# A nanobody against a TadE/TadG pilus assembly protein

The target is a TadE/TadG family type IV pilus assembly protein from Sphingosinicellaceae: MAKLARSRRGAVAAEFGLVMPLFISMFMGMVEYSFVYFTYGNMQAATRDVTRQLAVNTLMPGQAEAELKRRMPPWASDSVTVSVNQSAPSNPATNVITMTTDLPIAKATPIGFFTKAQTTDISSSVEMKQELPFVEVGA

The starting nanobody: QVQLVESGGGLVQAGGSLRLSCAASGITISNYKLAWYRQDPGKQRALVARIGTTGSTYYDDSVKGRFTISRDNAKNTVHLQMNSLKPEDTAVYYCNADDPAIGEDYWGQGTQVTVSS

This is the structural model for those sequences.
């Protein structure tokens, strides 16, 4: 009885067939959410970098969207929504610049295996005090 | 008190057009991220279109090229132009205004859009 159980190749193949769909699903989930995490990290860094440029007058508010989209991964860049708010736009000494970026989670990955059915957004918000007045260089 | 009032919904034949409007009161929308969501019975609200304070737009893949979101800060309104409507666009459409700086989030009561085949 024990030796017959050791020679059953059909039992091994059947066991593999039951486990493989679970393994493939776990692998696809790991890959998909690795891309989401990567995209979120890039979005946070891009939001911080663009907000800093606004605060030190190396970037004008009208340029913020284009510069942020340039810093995003290609699968996400067309799908981000950018908002720039200012607490006191006429008073640079007290003005606080808030930049918020939003991206649907399904667009944070090139693979839509699990996130395609999700309605969740990933967001980044950065707030910095304005250090220099906005200046448009040259006409 | 903040109020968002949707209008422009109704019954339309497939291939037709509707223009949804959302009039805001109690807030000035210039600092608000504006969006349209839609909800099928028994499902979560799904984002249809969003427009940021910078004018950046996002559209769900199912409506891209057919729907256009716009904002009119002077009239304190947001619009959704819906062209080439399909029966699968049938849903309750909700207007949303969100201020990202202070976390305020406002919703309208919804307007029914029905597309017949």
């Amino acid at each position: 009885m024990a030796k017959l159980a050791r020679s059953r190749r059909g039992a091994v193949a059947a066991e593999f067939g039951l486990v493989m769909p679970l393994f493939i699903s776990m692998f696809m989930g790991m890959v998909e959410y690795s891309f989401v995490y990567f995209t979120y990290g890039n979005m946070q860094a891009a939001t911080r970098d663009v907000t800093r440029q606004l605060a030190v007058n190396t970037l004008m508010p009208g340029q913020a969207e284009a510069e942020l989209k340039r810093r995003m991964p290609p699968w996400a860049s067309d799908s981000v929504t950018v908002s720039v708010n200012q607490s006191a736009p006429s008073n640079p000494a007290t003005n606080v610049i808030t930049m918020t970026t939003d991206l649907p989670i399904a667009k944070a990955t090139p693979i839509g295996f699990f996130t395609k059915a999700q309605t969740t957004d990933i967001s980044s918000s950065v707030e910095m005090k304005q250090e220099l007045p906005f200046v448009e260089v040259g006409a | 008190q903040v109020q968002l009032v949707e209008s422009g919904g109704g019954l339309v034949q497939a291939g037709g057009s509707l223009r949804l409007s959302c009039a805001a009161s109690g807030i000035t929308i210039s600092n608000y991220k504006l969006a349209w969501y839609r909800q099928d019975p028994g499902k979560q609200r799904a984002l249809v279109a969003r427009i940021g304070t910078t004018g950046s737009t996002y559209y769900d893949d199912s409506v891209k090229g057919r729907f256009t979101i716009s904002r009119d800060n002077a009239k304190n309104t947001v619009h959704l132009q819906m062209n080439s409507l399909k029966p699968e666009d049938t849903a309750v459409y909700y207007c949303n205004a969100d201020d990202p700086a202070i976390g305020e989030d406002y919703w309208g009561q919804g307007t029914q859009v029905t597309v017949s085949s």

The site spans the target's strand from T81 to N85, neighboring strands bearing the acidic D102 and D121, and a helix carrying E65. The binder's CDR2 lies along the first strand, with CDR1 and CDR3 reaching in beside it. Numbering is sequential, without an antibody scheme.

All structures and rankings here are computed, and none has been checked by experiment. Each step edits the parent, the best design so far.

## CDR2 and the flanking loops

Step 1, G52T + D99E + A101L, ranks far worse, with no reliable pose. The binder's G52 sits beside target T81, V82 and S83, where a branched side chain may not fit. The other edits alter CDR3's contacts with target N85 and T98, so the cause is uncertain.

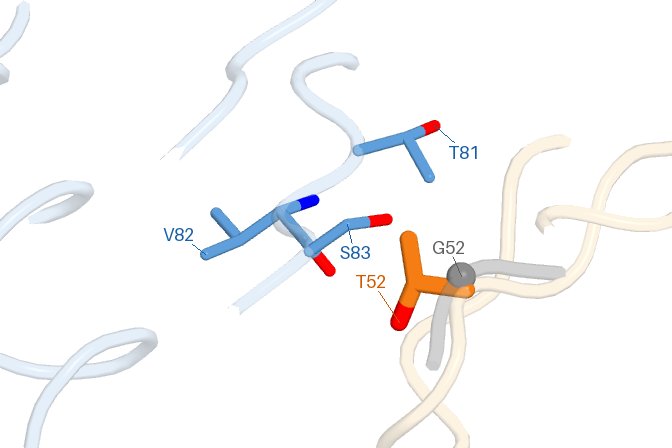
G52T on the parent's pose near target T81, V82 and S83, with the old side chain gray, the new orange and target residues blue. Here and below, any dashes link polar atoms that lie close in one sampled model; only those that persist from model to model count as bonds in the text.

Step 2 tries N31D + T53R + S56F + Y58N and ranks far worse; the binder cannot be placed with confidence. In the parent, T53 and S56 hydrogen-bond to the backbone of target V84 and V82. Arginine and phenylalanine are probably too bulky to replace these small hydroxyl groups.

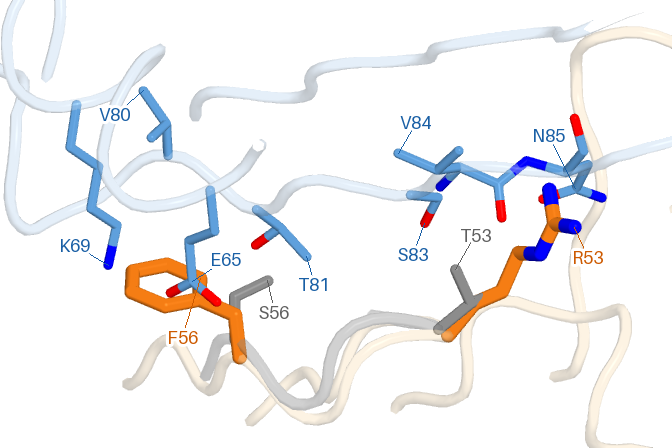
T53R and S56F on the parent's pose, near target E65, S83 and V84.

T53V + S56R + Y58R, step 3, also ranks far worse and leaves the pose unresolved. Valine keeps threonine's shape but lacks its hydroxyl. The binder also gives up Y58's ring, which rests against target S79, P104 and K107.

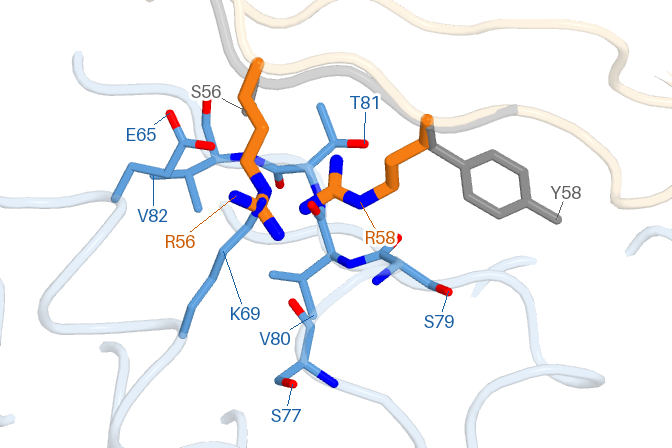
Y58R and S56R on the parent's pose, near target E65, S79 and T81.

Step 4, S56Y + D99G + P100Y, ranks far worse, without a dependable complex. Tyrosine may crowd the binder's position 56 beside target E65, while glycine removes the side chain that bonded to target N85.

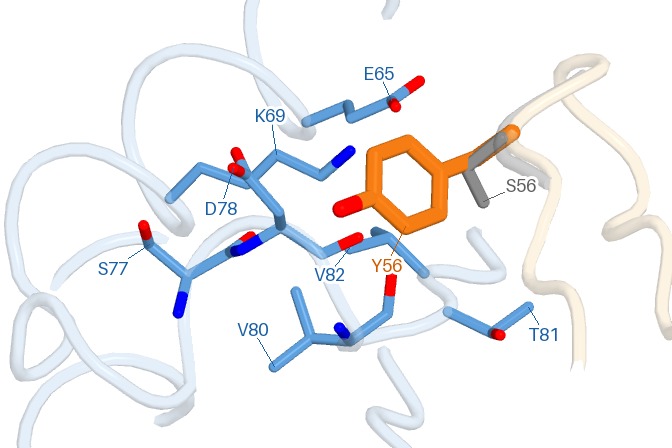
S56Y on the parent's pose, near target E65 and V82.

With K33S + R50L + D99E, step 5 ranks far worse and yields no trustworthy pose. The parent's K33 and R50 form salt bridges with target D102 and D121. Removing both positive charges while keeping an acid at 99 plausibly suits this acidic patch poorly.

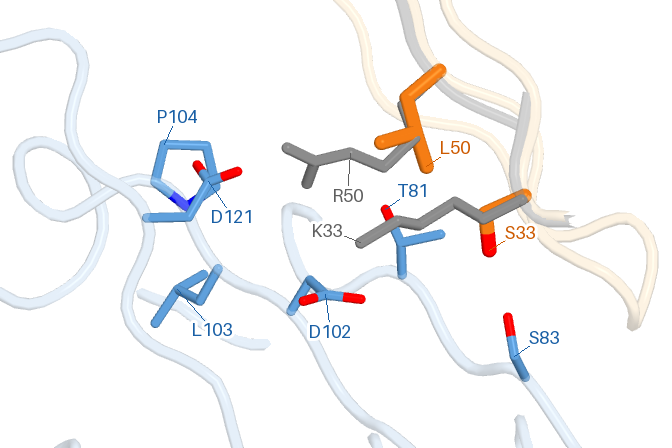
R50L and K33S on the parent's pose, near target T81, D102 and D121.

Step 6, N31T + T53N + S56Y + Y58A, ranks far worse, its placement again uncertain. Asparagine can hydrogen-bond, but with different geometry from the binder's T53, and alanine cannot cover target P104 as Y58 does. The starting design remains the parent.

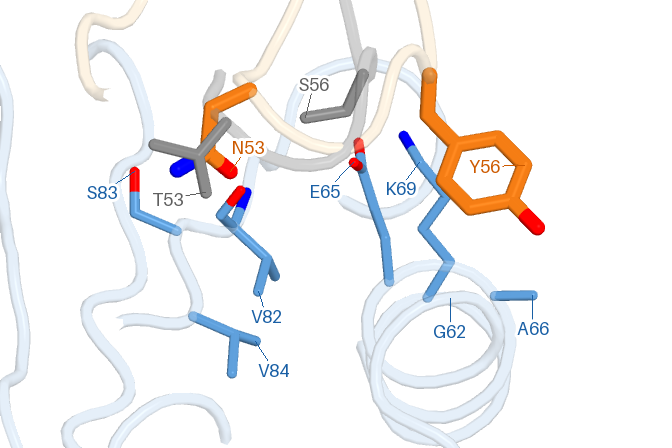
S56Y and T53N near target E65, V82 and S83.

## Along the target's V82 and V84

Step 7, S30R + T54I, ranks far better and becomes the parent. The binder's T54 hydrogen-bonded to target E65 and the V82 backbone; I54 instead nestles against V82 and V84. Binder S56 picks up a bond to E65 and T53 gains one to N85, although the Y58 contact with target K107 and the D99 bond to N85 disappear.

Neither residue at binder position 30 makes steady contact. Hydrophobic packing between isoleucine and the valines is therefore the likelier explanation, though the edits are not tested separately.

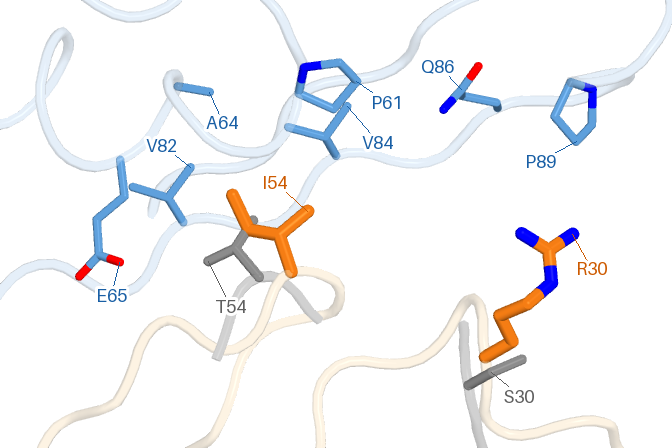
T54I and S30R, with target E65, V82 and V84.

K33R + R50V + S56L + D99E ranks far worse in step 8. The binder shifts to a different pose, with R33 against target P92 and E131, and L56 against L132. Its salt bridges to target D102 and D121 are gone, as are S56's hydrogen bonds.

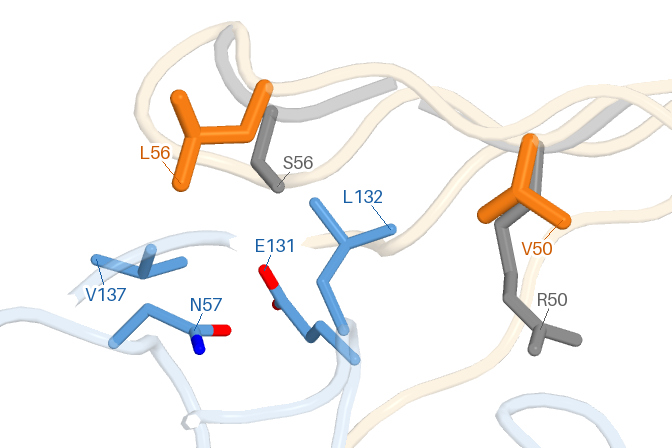
S56L and R50V near target E131 and L132, with the old binder laid onto the new pose.

Step 9, R50N + T57V + Y58R, ranks far worse, and no convincing pose emerges. The binder's T57 only grazes the target, so losing R50's bridge to target D121 and Y58's packing on P104 seems more important.

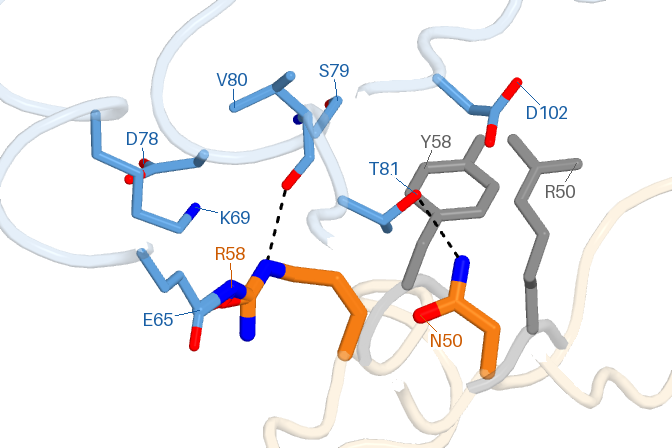
Y58R and R50N near target S79, T81 and D102.

Step 10 makes T53S + S56T and ranks far worse, with no secure placement. Both hydroxyls survive; the binder merely loses a methyl group at 53 and gains one at 56. That suggests an exacting fit along the target strand at one or both positions.

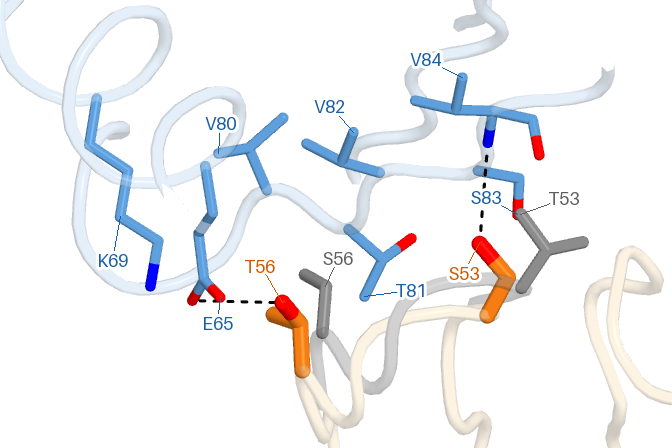
S56T and T53S near target E65, V82 and S83.

T53I + I54M + P100Y, step 11, ranks far worse and has no reliable pose. Isoleucine removes the binder's hydroxyl at 53, beside target V84 and N85. Methionine keeps position 54 hydrophobic, but its own effect is unknown.

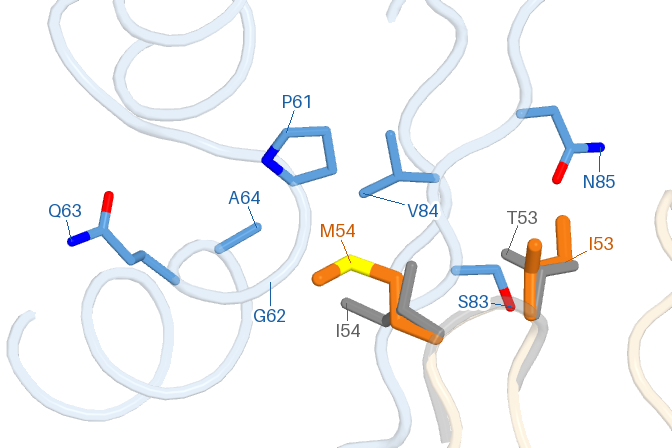
I54M and T53I on the parent's pose, near target S83, V84 and N85.

## CDR1 and CDR3, from N85 to the acidic patch

Step 12, D99N + P100R, ranks worse. The binder's P100 packed against target T100, whereas R100 hydrogen-bonds to S123. Binder position 99 still only brushes target N85, and T53 loses its bond to that residue.

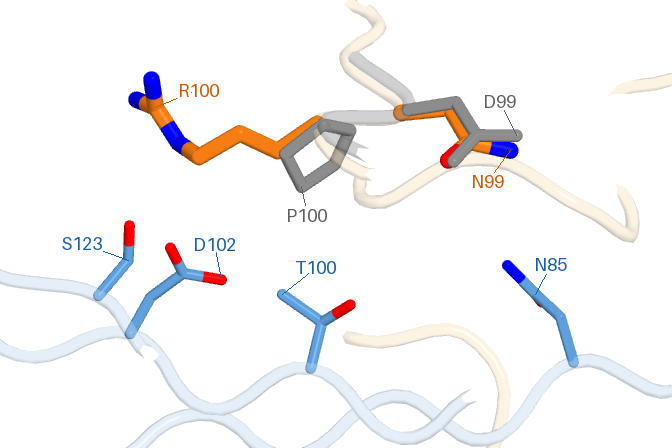
P100R and D99N near target N85, T100 and S123.

Step 13, N31I + D99N + P100R, ranks better and is carried forward. It differs from step 12 only by N31I, which isolates that edit's benefit in this background. The binder's I31 keeps the backbone hydrogen bond to target N85 and adds side-chain packing against it. Binder R100 only skims target D102, D121 and S123.

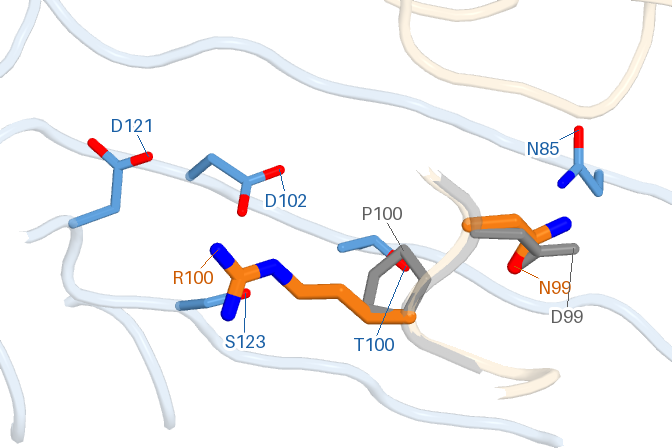
P100R and D99N near target N85, D102, D121 and S123.

K33N + D98N + A101P + G103K ranks better in step 14, making it the new parent. The binder's N33 trades lysine's salt bridge with target D102 for hydrogen bonds to S83 and D102. Binder P101 packs on target T98, and R100 gains a bond to S123.

Binder positions 98 and 103 make no steady contact, but their added net positive charge may suit the acidic surface. No single edit can claim the gain.

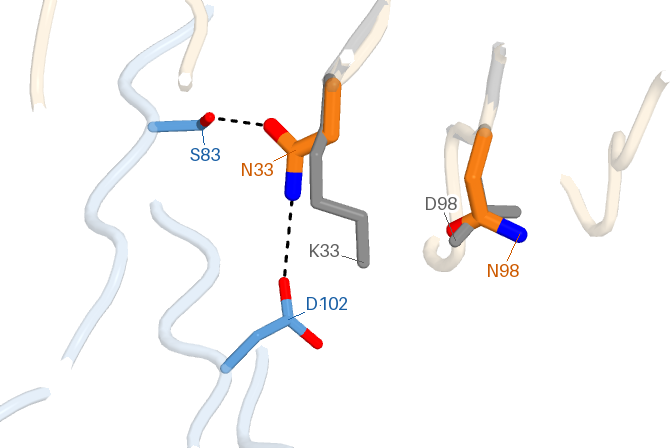
K33N and D98N, with target S83 and D102.

Step 15, T53P + T57F + R100K, ranks far worse, with the pose in doubt. Proline removes both the hydroxyl and the backbone NH at binder position 53. Lysine keeps the charge at 100 but lacks the broad guanidinium group of the parent's R100, which bridges target D102 and D121 and bonds to S123.

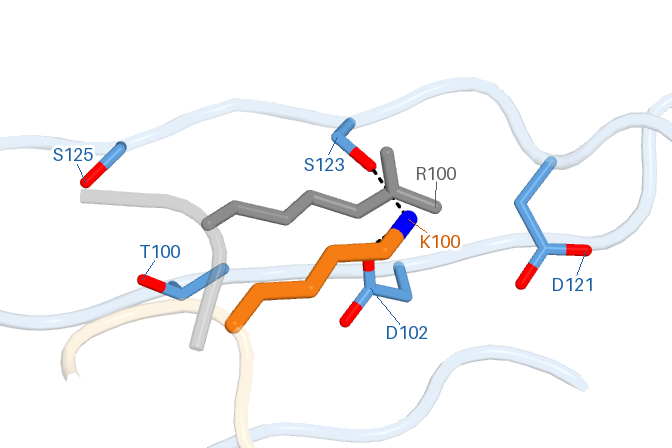
R100K near target D102, D121 and S123.

I31L + N99E, step 16, ranks worse. The binder's L31 contacts target N85 much as isoleucine did, and E99 finds no steady partner. Binder R100 gains packing on target T100 but loses its bridge to D121, perhaps because the adjacent glutamate competes for it.

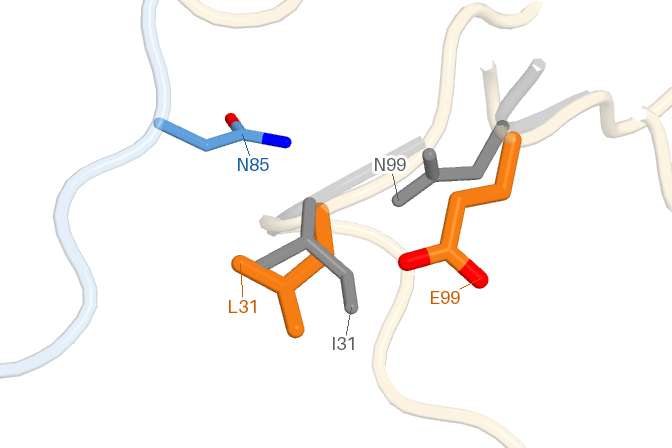
I31L and N99E, with target N85.

Step 17, I31N + N33K + L34M + R100H, ranks worse. The binder's K33 restores a salt bridge to target D102, but N31 loses the packing on N85. Binder H100, shorter and mostly uncharged, only grazes target S123 and makes neither of arginine's bridges. Position 34 has no steady contact either way.

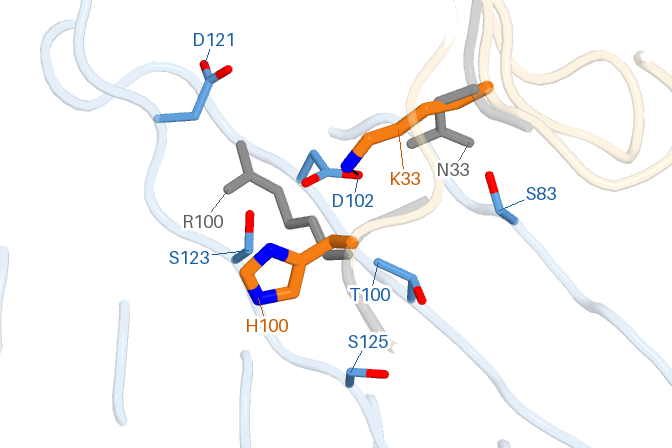
R100H and N33K near target S83, D102 and S123.

Step 18, R30K + N33A + T53L + R100W, ranks far worse and produces no credible pose. The binder loses polar groups at 33 and 53 and its charge at 100, which together engaged the target strand and the acidic patch.

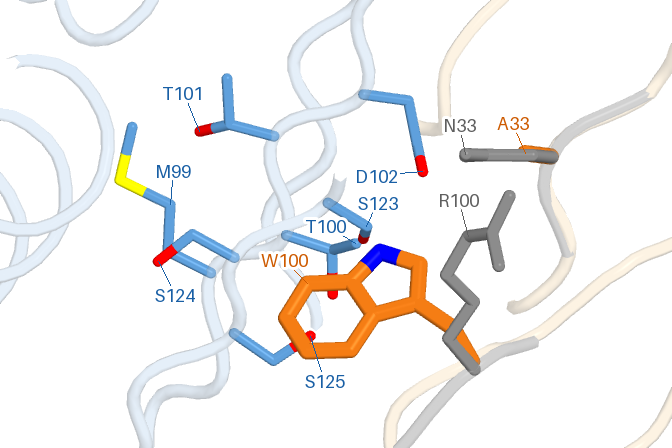
R100W and N33A on the parent's pose, near target T100, D102 and S123.

## What the target wants

The best design comes from step 14. It carries S30R + N31I + K33N + T54I + D98N + D99N + P100R + A101P + G103K and ranks far better than the start, with a confidently predicted interface.

Its sequence: QVQLVESGGGLVQAGGSLRLSCAASGITIRIYNLAWYRQDPGKQRALVARIGTIGSTYYDDSVKGRFTISRDNAKNTVHLQMNSLKPEDTAVYYCNANNRPIKEDYWGQGTQVTVSS

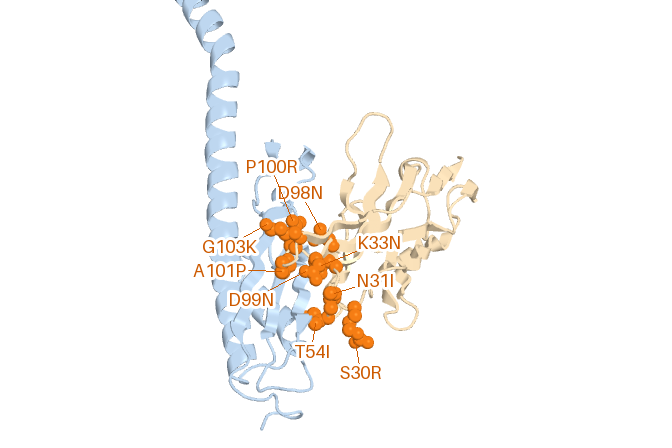
The final complex, with the target pale blue, the binder pale orange and side chains that differ from the start as orange spheres.

Along the target strand, the predictions favor small hydroxyl side chains in the binder, specifically T53 and S56, with hydrophobic I54 between them against target V82 and V84. They also favor binder I31 against target N85.

At the acidic patch, the favored arrangement has binder R50 reaching target D121, R100 spanning D102 and D121, and neutral, polar N33 linking S83 and D102. Around the edges, binder Y58 covers target S79 and P104, P101 rests on T98, and framework D61 and Q44 meet target K107 and T119.

The predictions argue against replacing binder R50, T53, S56 or Y58, even conservatively at 53 and 56, and against glutamate at 99. Every variant with such an edit ranks worse or far worse, though always alongside other edits, so these warnings are inferences.